The target was 3-hydroxyacyl-ACP dehydratase from Dyadobacter.

Target sequence: MLENDLYNIQNIAPTAEGVISEILINASHRIFQGHFPGSPVTPGVVQIGFVKAVLQRQLNRNVTLKQIRTCKFLEVLDPNKTPVINIQLKYKESESLDVVASGDFGGVTFFKMQATYL

Starting nanobody, numbered sequentially along the chain: QVQLQESGGGLVQAGGSLRLSCAASGRTLLIYLYGWYRQAPGKEREFVATITDGGSTNYADSVKGRFTISRDNAKNTVYLQMNSLKPEDTAVYYCAAGNIYVLGDVFIREEDFEYWGQGTQVTVSS

Modelled complex:
Amino acid sequence: MLENDLYNIQNIAPTAEGVISEILINASHRIFQGHFPGSPVTPGVVQIGFVKAVLQRQLNRNVTLKQIRTCKFLEVLDPNKTPVINIQLKYKESESLDVVASGDFGGVTFFKMQATYL
Amino acid sequence: QVQLQESGGGLVQAGGSLRLSCAASGRTLLIYLYGWYRQAPGKEREFVATITDGGSTNYADSVKGRFTISRDNAKNTVYLQMNSLKPEDTAVYYCAAGNIYVLGDVFIREEDFEYWGQGTQVTVSS
Repeated sequence: MLENDLYNIQNIAPTAEGVISEILINASHRIFQGHFPGSPVTPGVVQIGFVKAVLQRQLNRNVTLKQIRTCKFLEVLDPNKTPVINIQLKYKESESLDVVASGDFGGVTFFKMQATYL
Repeated sequence: QVQLQESGGGLVQAGGSLRLSCAASGRTLLIYLYGWYRQAPGKEREFVATITDGGSTNYADSVKGRFTISRDNAKNTVYLQMNSLKPEDTAVYYCAAGNIYVLGDVFIREEDFEYWGQGTQVTVSS
């Protein structure tokens, strides 16, 4: 489990259309020694995991990722340069849980995601 | 800032085989998606095959069973093995790459590819 080891949710606050959450990344985590030596990079699948972690905390239940419609990675997330990332999350629940999310900090967007959870 | 270079095209007789290669360089850490497209003279560019980061593939009906897309992530290279070639396969073949990650039963669209190679000519004689 990477939550509370590689990263921590610092807070979740409401927005007009959903929530925003501050994620602190542990830049000293050993995963960055192998990914990549001298040039730490937060894996895309880890960033996708931030969205699931925030969503589960917000809804107070477990969810299962069913589909990623798109997840576009726009910039490399170096945990030494950007140890904090904000997850903006909007969701609509009907027969499934439709989610639009982004990871941003300091005016930089690192990823944008459209996905469906159960 | 990703460059794609195709190779392996050429002239081949109908029924023959060719293997195309596409080497990616530059900022390849953000690339999750590769594809092959082709364009015959006077026609629009058309889909041939896609491969995701997880290895899931999709093919145009016209090439299914004859063409195989594969990738070698260590070499940042994608391949298209083309068997049982027909004159209708004559086209310029373009390698494409995208920074978009997908999961599940998702249709990959041409606009999902941000980077394109210059193309390699495949000519199939009858």

All structures and binding effects described here were model predictions, and experiments might show otherwise.

## Trial 1: L29Y+V106T

Introducing L29Y+V106T gave a large decline in predicted binding. In the starting binder, L29 of CDR1 lay against target loop residue F36, and V106 of CDR3 against target strand residues Q67 and R69. Both substitutions added a hydroxyl at a nonpolar side chain's position, but the variant could not be placed reliably, and their effects were not separable.

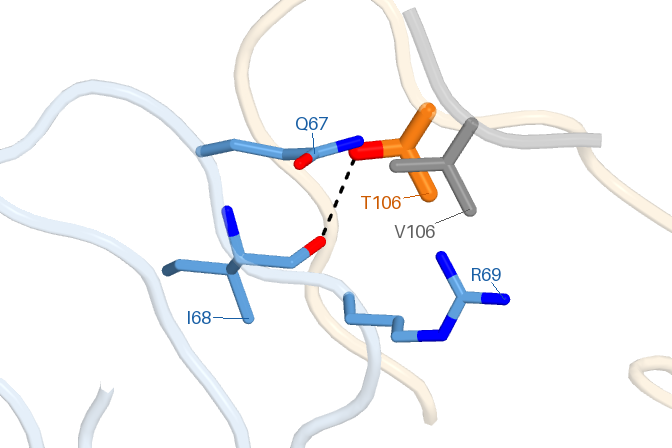
V106T beside target Q67, I68 and R69, with the old side chain in gray, the new one in orange and target residues in blue. Each close-up shows one of several predicted models, with close polar atoms joined by dashes; a bond that most other predictions lack is treated as absent in the text.

## Trial 2: Y32G+V102I

With Y32G+V102I, binding was expected to be severely compromised. Binder Y32 in CDR1 had rested on target F73, whereas V102 in CDR3 only grazed target I68 and R69. No dependable binding mode emerged. Removal of the aromatic ring was a plausible cause, although it was not tested alone.

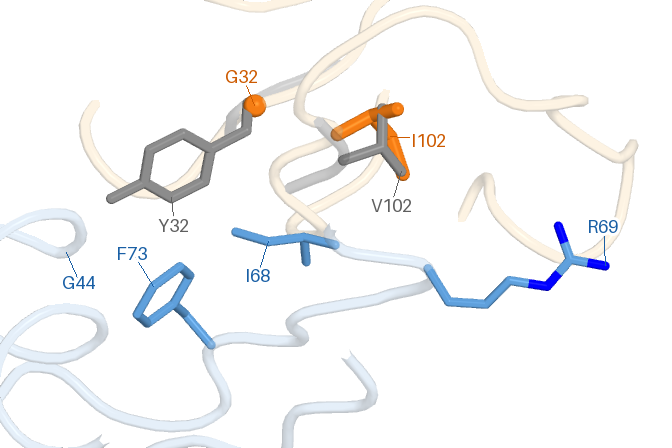
Y32G+V102I laid onto the parent pose, with target G44, I68, R69 and F73.

## Trial 3: I100T

Under I100T, predicted affinity went up. In CDR3, isoleucine had contacted target T70 and K72, and threonine retained T70. Elsewhere, binder E114 gained a salt bridge with target K72, binder R109 approached the like-charged target R69, and binder N99 lost its side-chain hydrogen bond to the target F73 backbone. A smaller, polar residue may have better suited this polar stretch of strand. I100T entered the parent sequence.

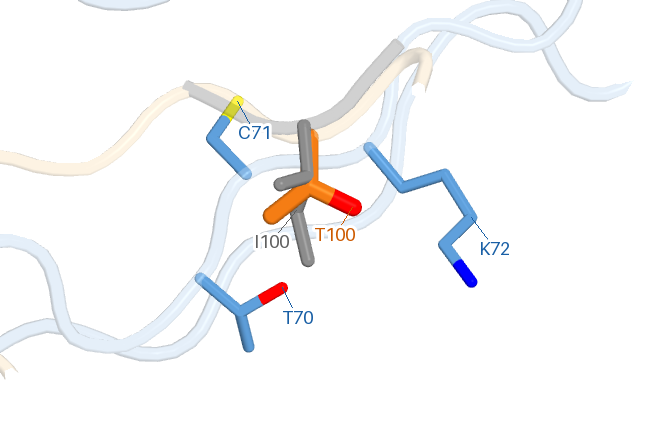
I100T beside target T70, C71 and K72.

## Trial 4: Y32H+Y101F

For Y32H+Y101F, computed affinity worsened greatly. Binder Y101 in CDR3 had covered the hydrophobic target residues I48, I68 and F73 while pairing its backbone with target C71, and binder Y32 had also met F73. The variant's placement was uncertain, leaving open whether the smaller, more polar ring at 32 or the missing hydroxyl at 101 mattered more.

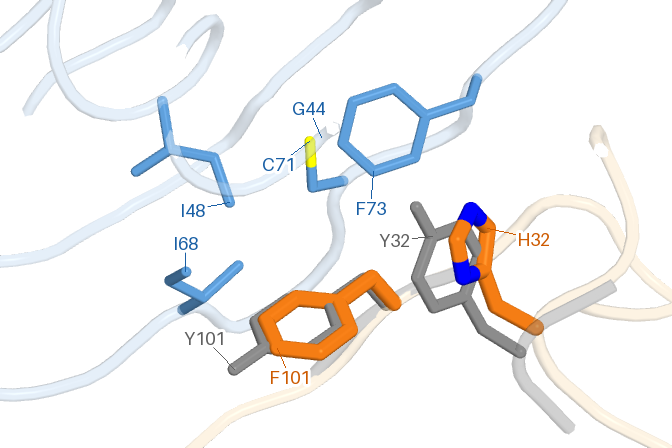
Y32H+Y101F with target I48, I68, C71 and F73.

## Trial 5: F107T

The F107T variant was predicted to be an improved binder. The backbone of F107 in CDR3 had hydrogen-bonded to target R69, whereas threonine made no persistent contact with the target. The contacts therefore did not explain the gain. F107T joined I100T in the parent sequence.

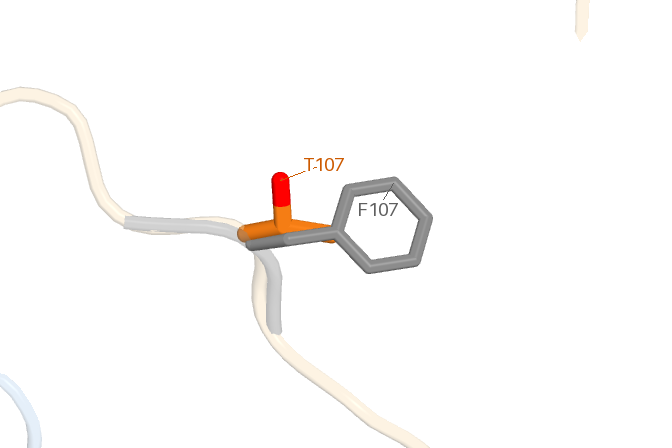
F107T, with no target residue near enough to be drawn.

## Trial 6: Y101V+E114W

Introducing Y101V+E114W brought a steep decline in modelled binding. Valine kept the backbone bond to target C71 and contact with F73, but no longer reached I48 or I68. Tryptophan gave up the salt bridge to target K72 and merely brushed K72 and L74. Binder T100 shifted its packing from target T70 to K72, and binder N99 regained its side-chain bond to target F73. Lost hydrophobic coverage and lost charge pairing could each have contributed.

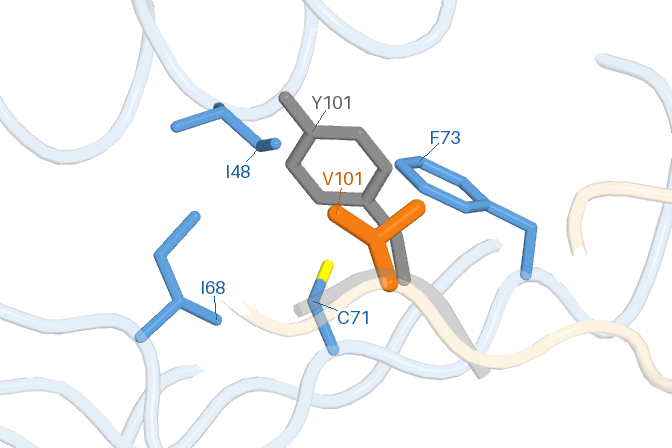
Y101V with target I48, I68, C71 and F73.

## Trial 7: Y101D

With Y101D, binding was predicted to be heavily compromised, and no reliable complex was obtained. This single substitution showed how sensitive the position was. Aspartate would offer a short, charged side chain to target I48, I68 and F73, probably sacrificing the ring's packing while being costly to shield from water.

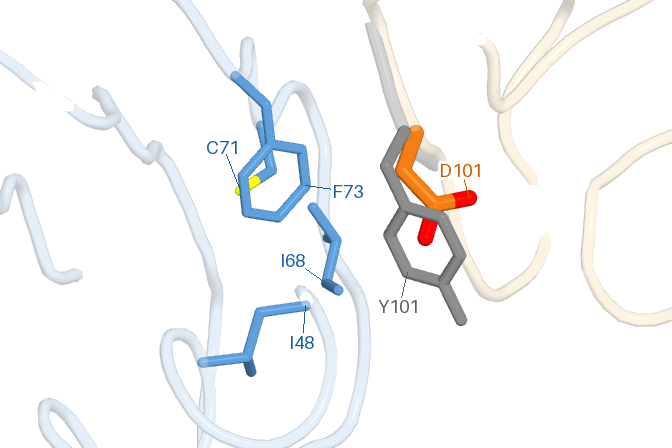
Y101D with target I48, I68, C71 and F73.

## Trial 8: L29F+N99K

Under L29F+N99K, computed affinity went down sharply. Binder L29 had touched target F36, and N99 in CDR3 had paired its backbone with target F73. The variant had no well-defined position on the target. Extra bulk at 29 or a long, positive side chain near target K72 might have been responsible.

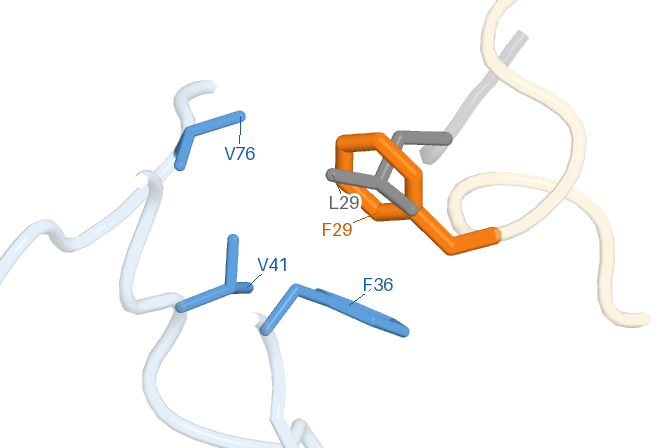
L29F beside target F36, V41 and V76.

## Trial 9: T100W

For T100W, predicted affinity worsened markedly. In the parent sequence, T100 sat against target T70 and hydrogen-bonded to K72, whereas the tryptophan variant could not be positioned with confidence. Together with threonine's advantage over isoleucine, this suggested a site suited to a small polar residue, with little room for an indole ring.

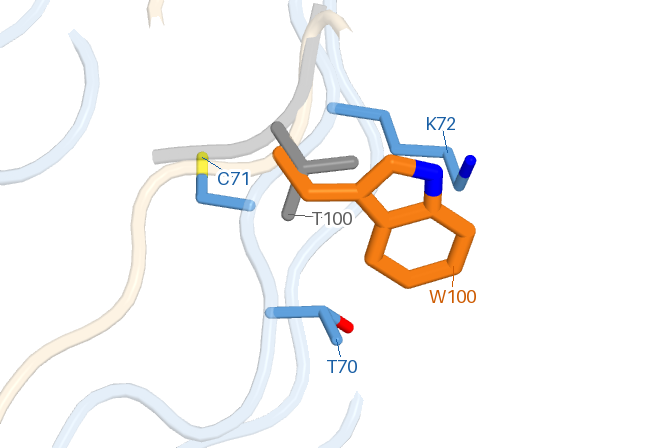
T100W laid onto the parent pose, with target T70, C71 and K72.

## Trial 10: L29F+Y32F

The L29F+Y32F variant was modelled as a greatly impaired binder. Binder F32 stayed on target F73, but residue 29 moved from target F36 to V76. Nearby, binder R27 lost a salt bridge with target E75, and binder L30 lost contact with target F73 and E75. A restored hydrogen bond from binder N99 to target F73 and packing of binder T100 against target K72 did not compensate. The pattern suggested that CDR1 had been unseated.

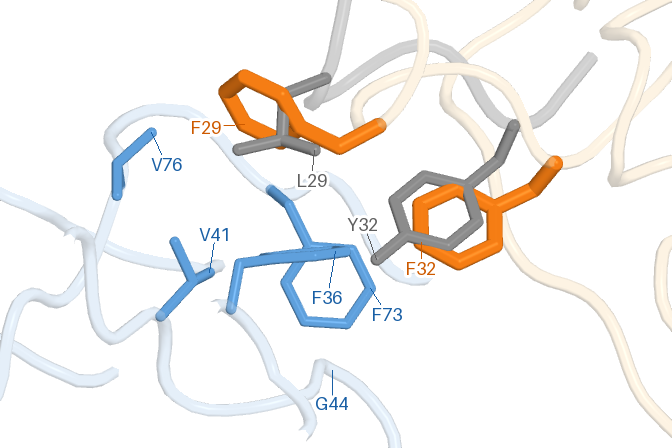
L29F+Y32F with target F36, V41, F73 and V76.

## Trial 11: N99Y+V102H

Introducing N99Y+V102H produced a large drop in expected binding, with no trustworthy bound arrangement. Binder N99 had made a main-chain hydrogen bond with target F73, while binder V102 had only skimmed target I68 and R69. A ring at either position may have crowded the pairing of CDR3 with the target strand.

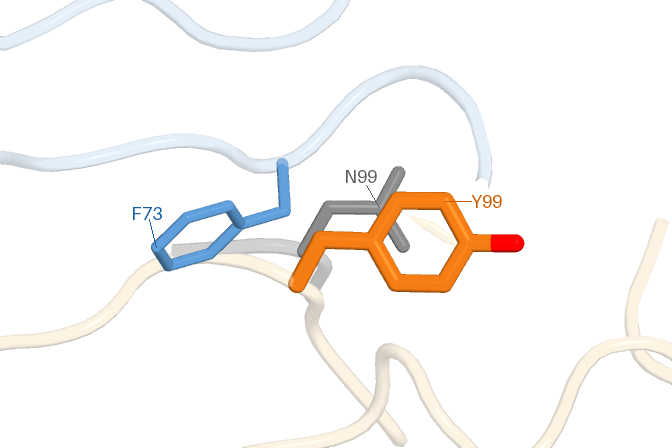
N99Y beside target F73.

## Trial 12: N99T

With N99T, binding was predicted to be compromised. The backbone hydrogen bond with target F73 survived, and binder R109 was no longer close to target R69. Separating like charges would ordinarily help, so the contacts did not account for the preference for asparagine.

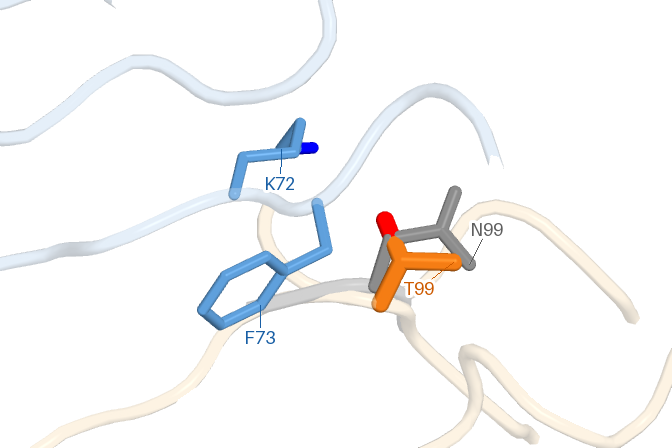
N99T beside target K72 and F73.

## Trial 13: Y32I+N99W

Under Y32I+N99W, modelled affinity fell steeply. Both binder positions had engaged target F73, Y32 through packing and N99 through its backbone. The variant's geometry was too uncertain to interpret, but losing the flat ring at 32 or adding a bulky one at 99 could have disturbed the fit around that residue.

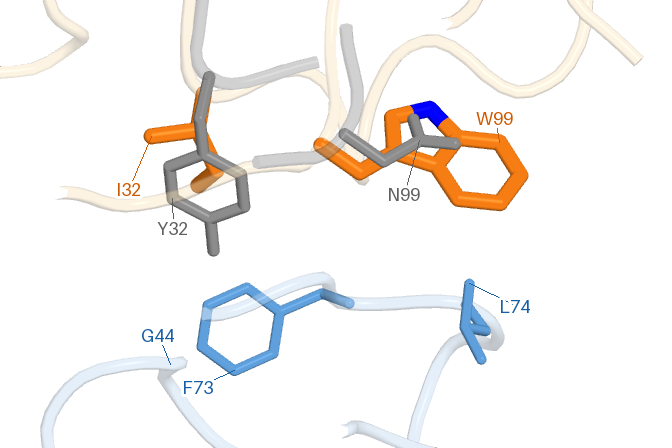
Y32I+N99W with target G44, F73 and L74.

## Trial 14: Y32F+E114D

For Y32F+E114D, predicted affinity improved. Binder F32 kept the contact with target F73, and the shorter D114 kept the salt bridge with target K72. That lysine also gained packing from binder T100 and a hydrogen bond from the backbone of binder D112. A closer fit around K72 may have helped, although neither substitution could be credited alone. The tolerance of F32 here pointed to L29F as the likelier liability in trial 10. Y32F and E114D both entered the parent sequence.

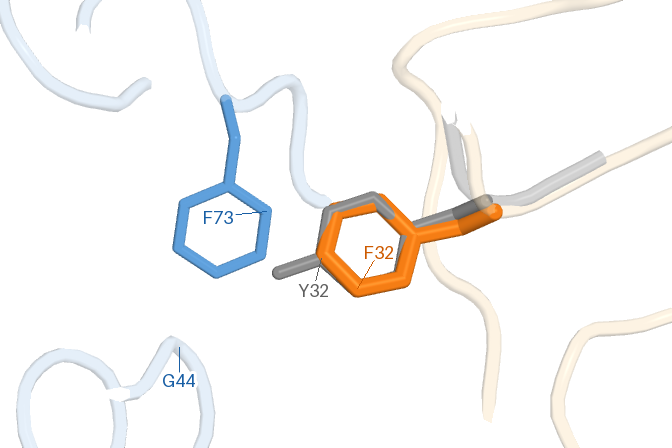
Y32F beside target G44 and F73.

## Trial 15: L30N+R109D

The L30N+R109D variant was computed to be a severely impaired binder and lacked a credible bound orientation. Binder L30 had nestled against target F73, E75 and V76, and binder R109 had lain along target R69 despite their shared charge. Aspartate might have been expected to attract R69, but any such benefit was apparently outweighed, perhaps by lost packing at one or both positions.

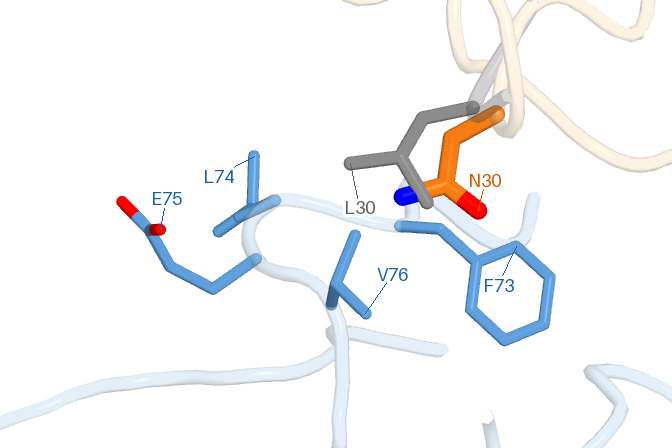
L30N laid onto the parent pose, with target F73, L74, E75 and V76.

## Final design and target preferences

The best design came from trial 14 and carried Y32F+I100T+F107T+E114D. Its predicted binding was far better than that of the starting nanobody, and its interface was modelled with moderate confidence.

Final sequence: QVQLQESGGGLVQAGGSLRLSCAASGRTLLIFLYGWYRQAPGKEREFVATITDGGSTNYADSVKGRFTISRDNAKNTVYLQMNSLKPEDTAVYYCAAGNTYVLGDVTIREEDFDYWGQGTQVTVSS

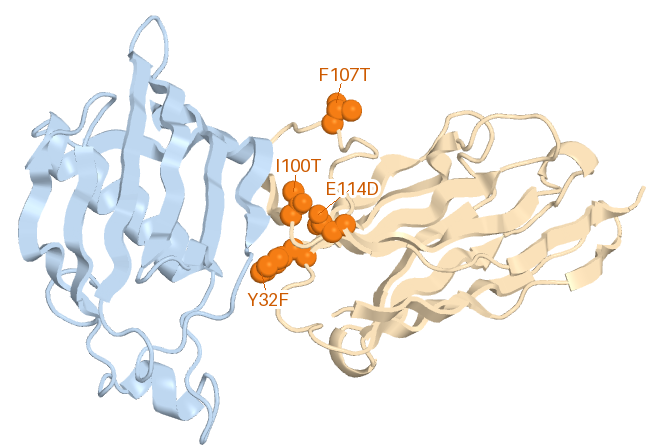
The whole final complex, with the target in pale blue, the binder in pale orange and side chains that differ from the start as orange spheres.

The predictions favored a CDR3 running alongside the target strand, with the backbones of binder N99, Y101 and L103 bonded to target F73, C71 and I68, respectively. Along it, they preferred asparagine at 99, a small polar threonine at 100, and a tyrosine at 101 large enough to span target I48, I68 and F73. Binder L103 and V106 extended the packing to target L65, Q67 and R69. Threonine was preferred to phenylalanine at 107, without a clear structural reason.

In CDR1, the favored binder used leucines at 29 and 30 against target F36, V41, F73 and V76, and phenylalanine or tyrosine at 32 against target F73. Complementary charges completed the interface, pairing binder R27 with target E75, binder D112 with target R69, and binder D114 with target K72.

Single substitutions argued against aspartate at 101, tryptophan at 100 and, less strongly, threonine at 99. With the weaker evidence of paired substitutions, the predictions also disfavored aromatic residues at 29, large residues at 99, and loss of the leucine at 30, the six-membered ring at 32 or the acid at 114.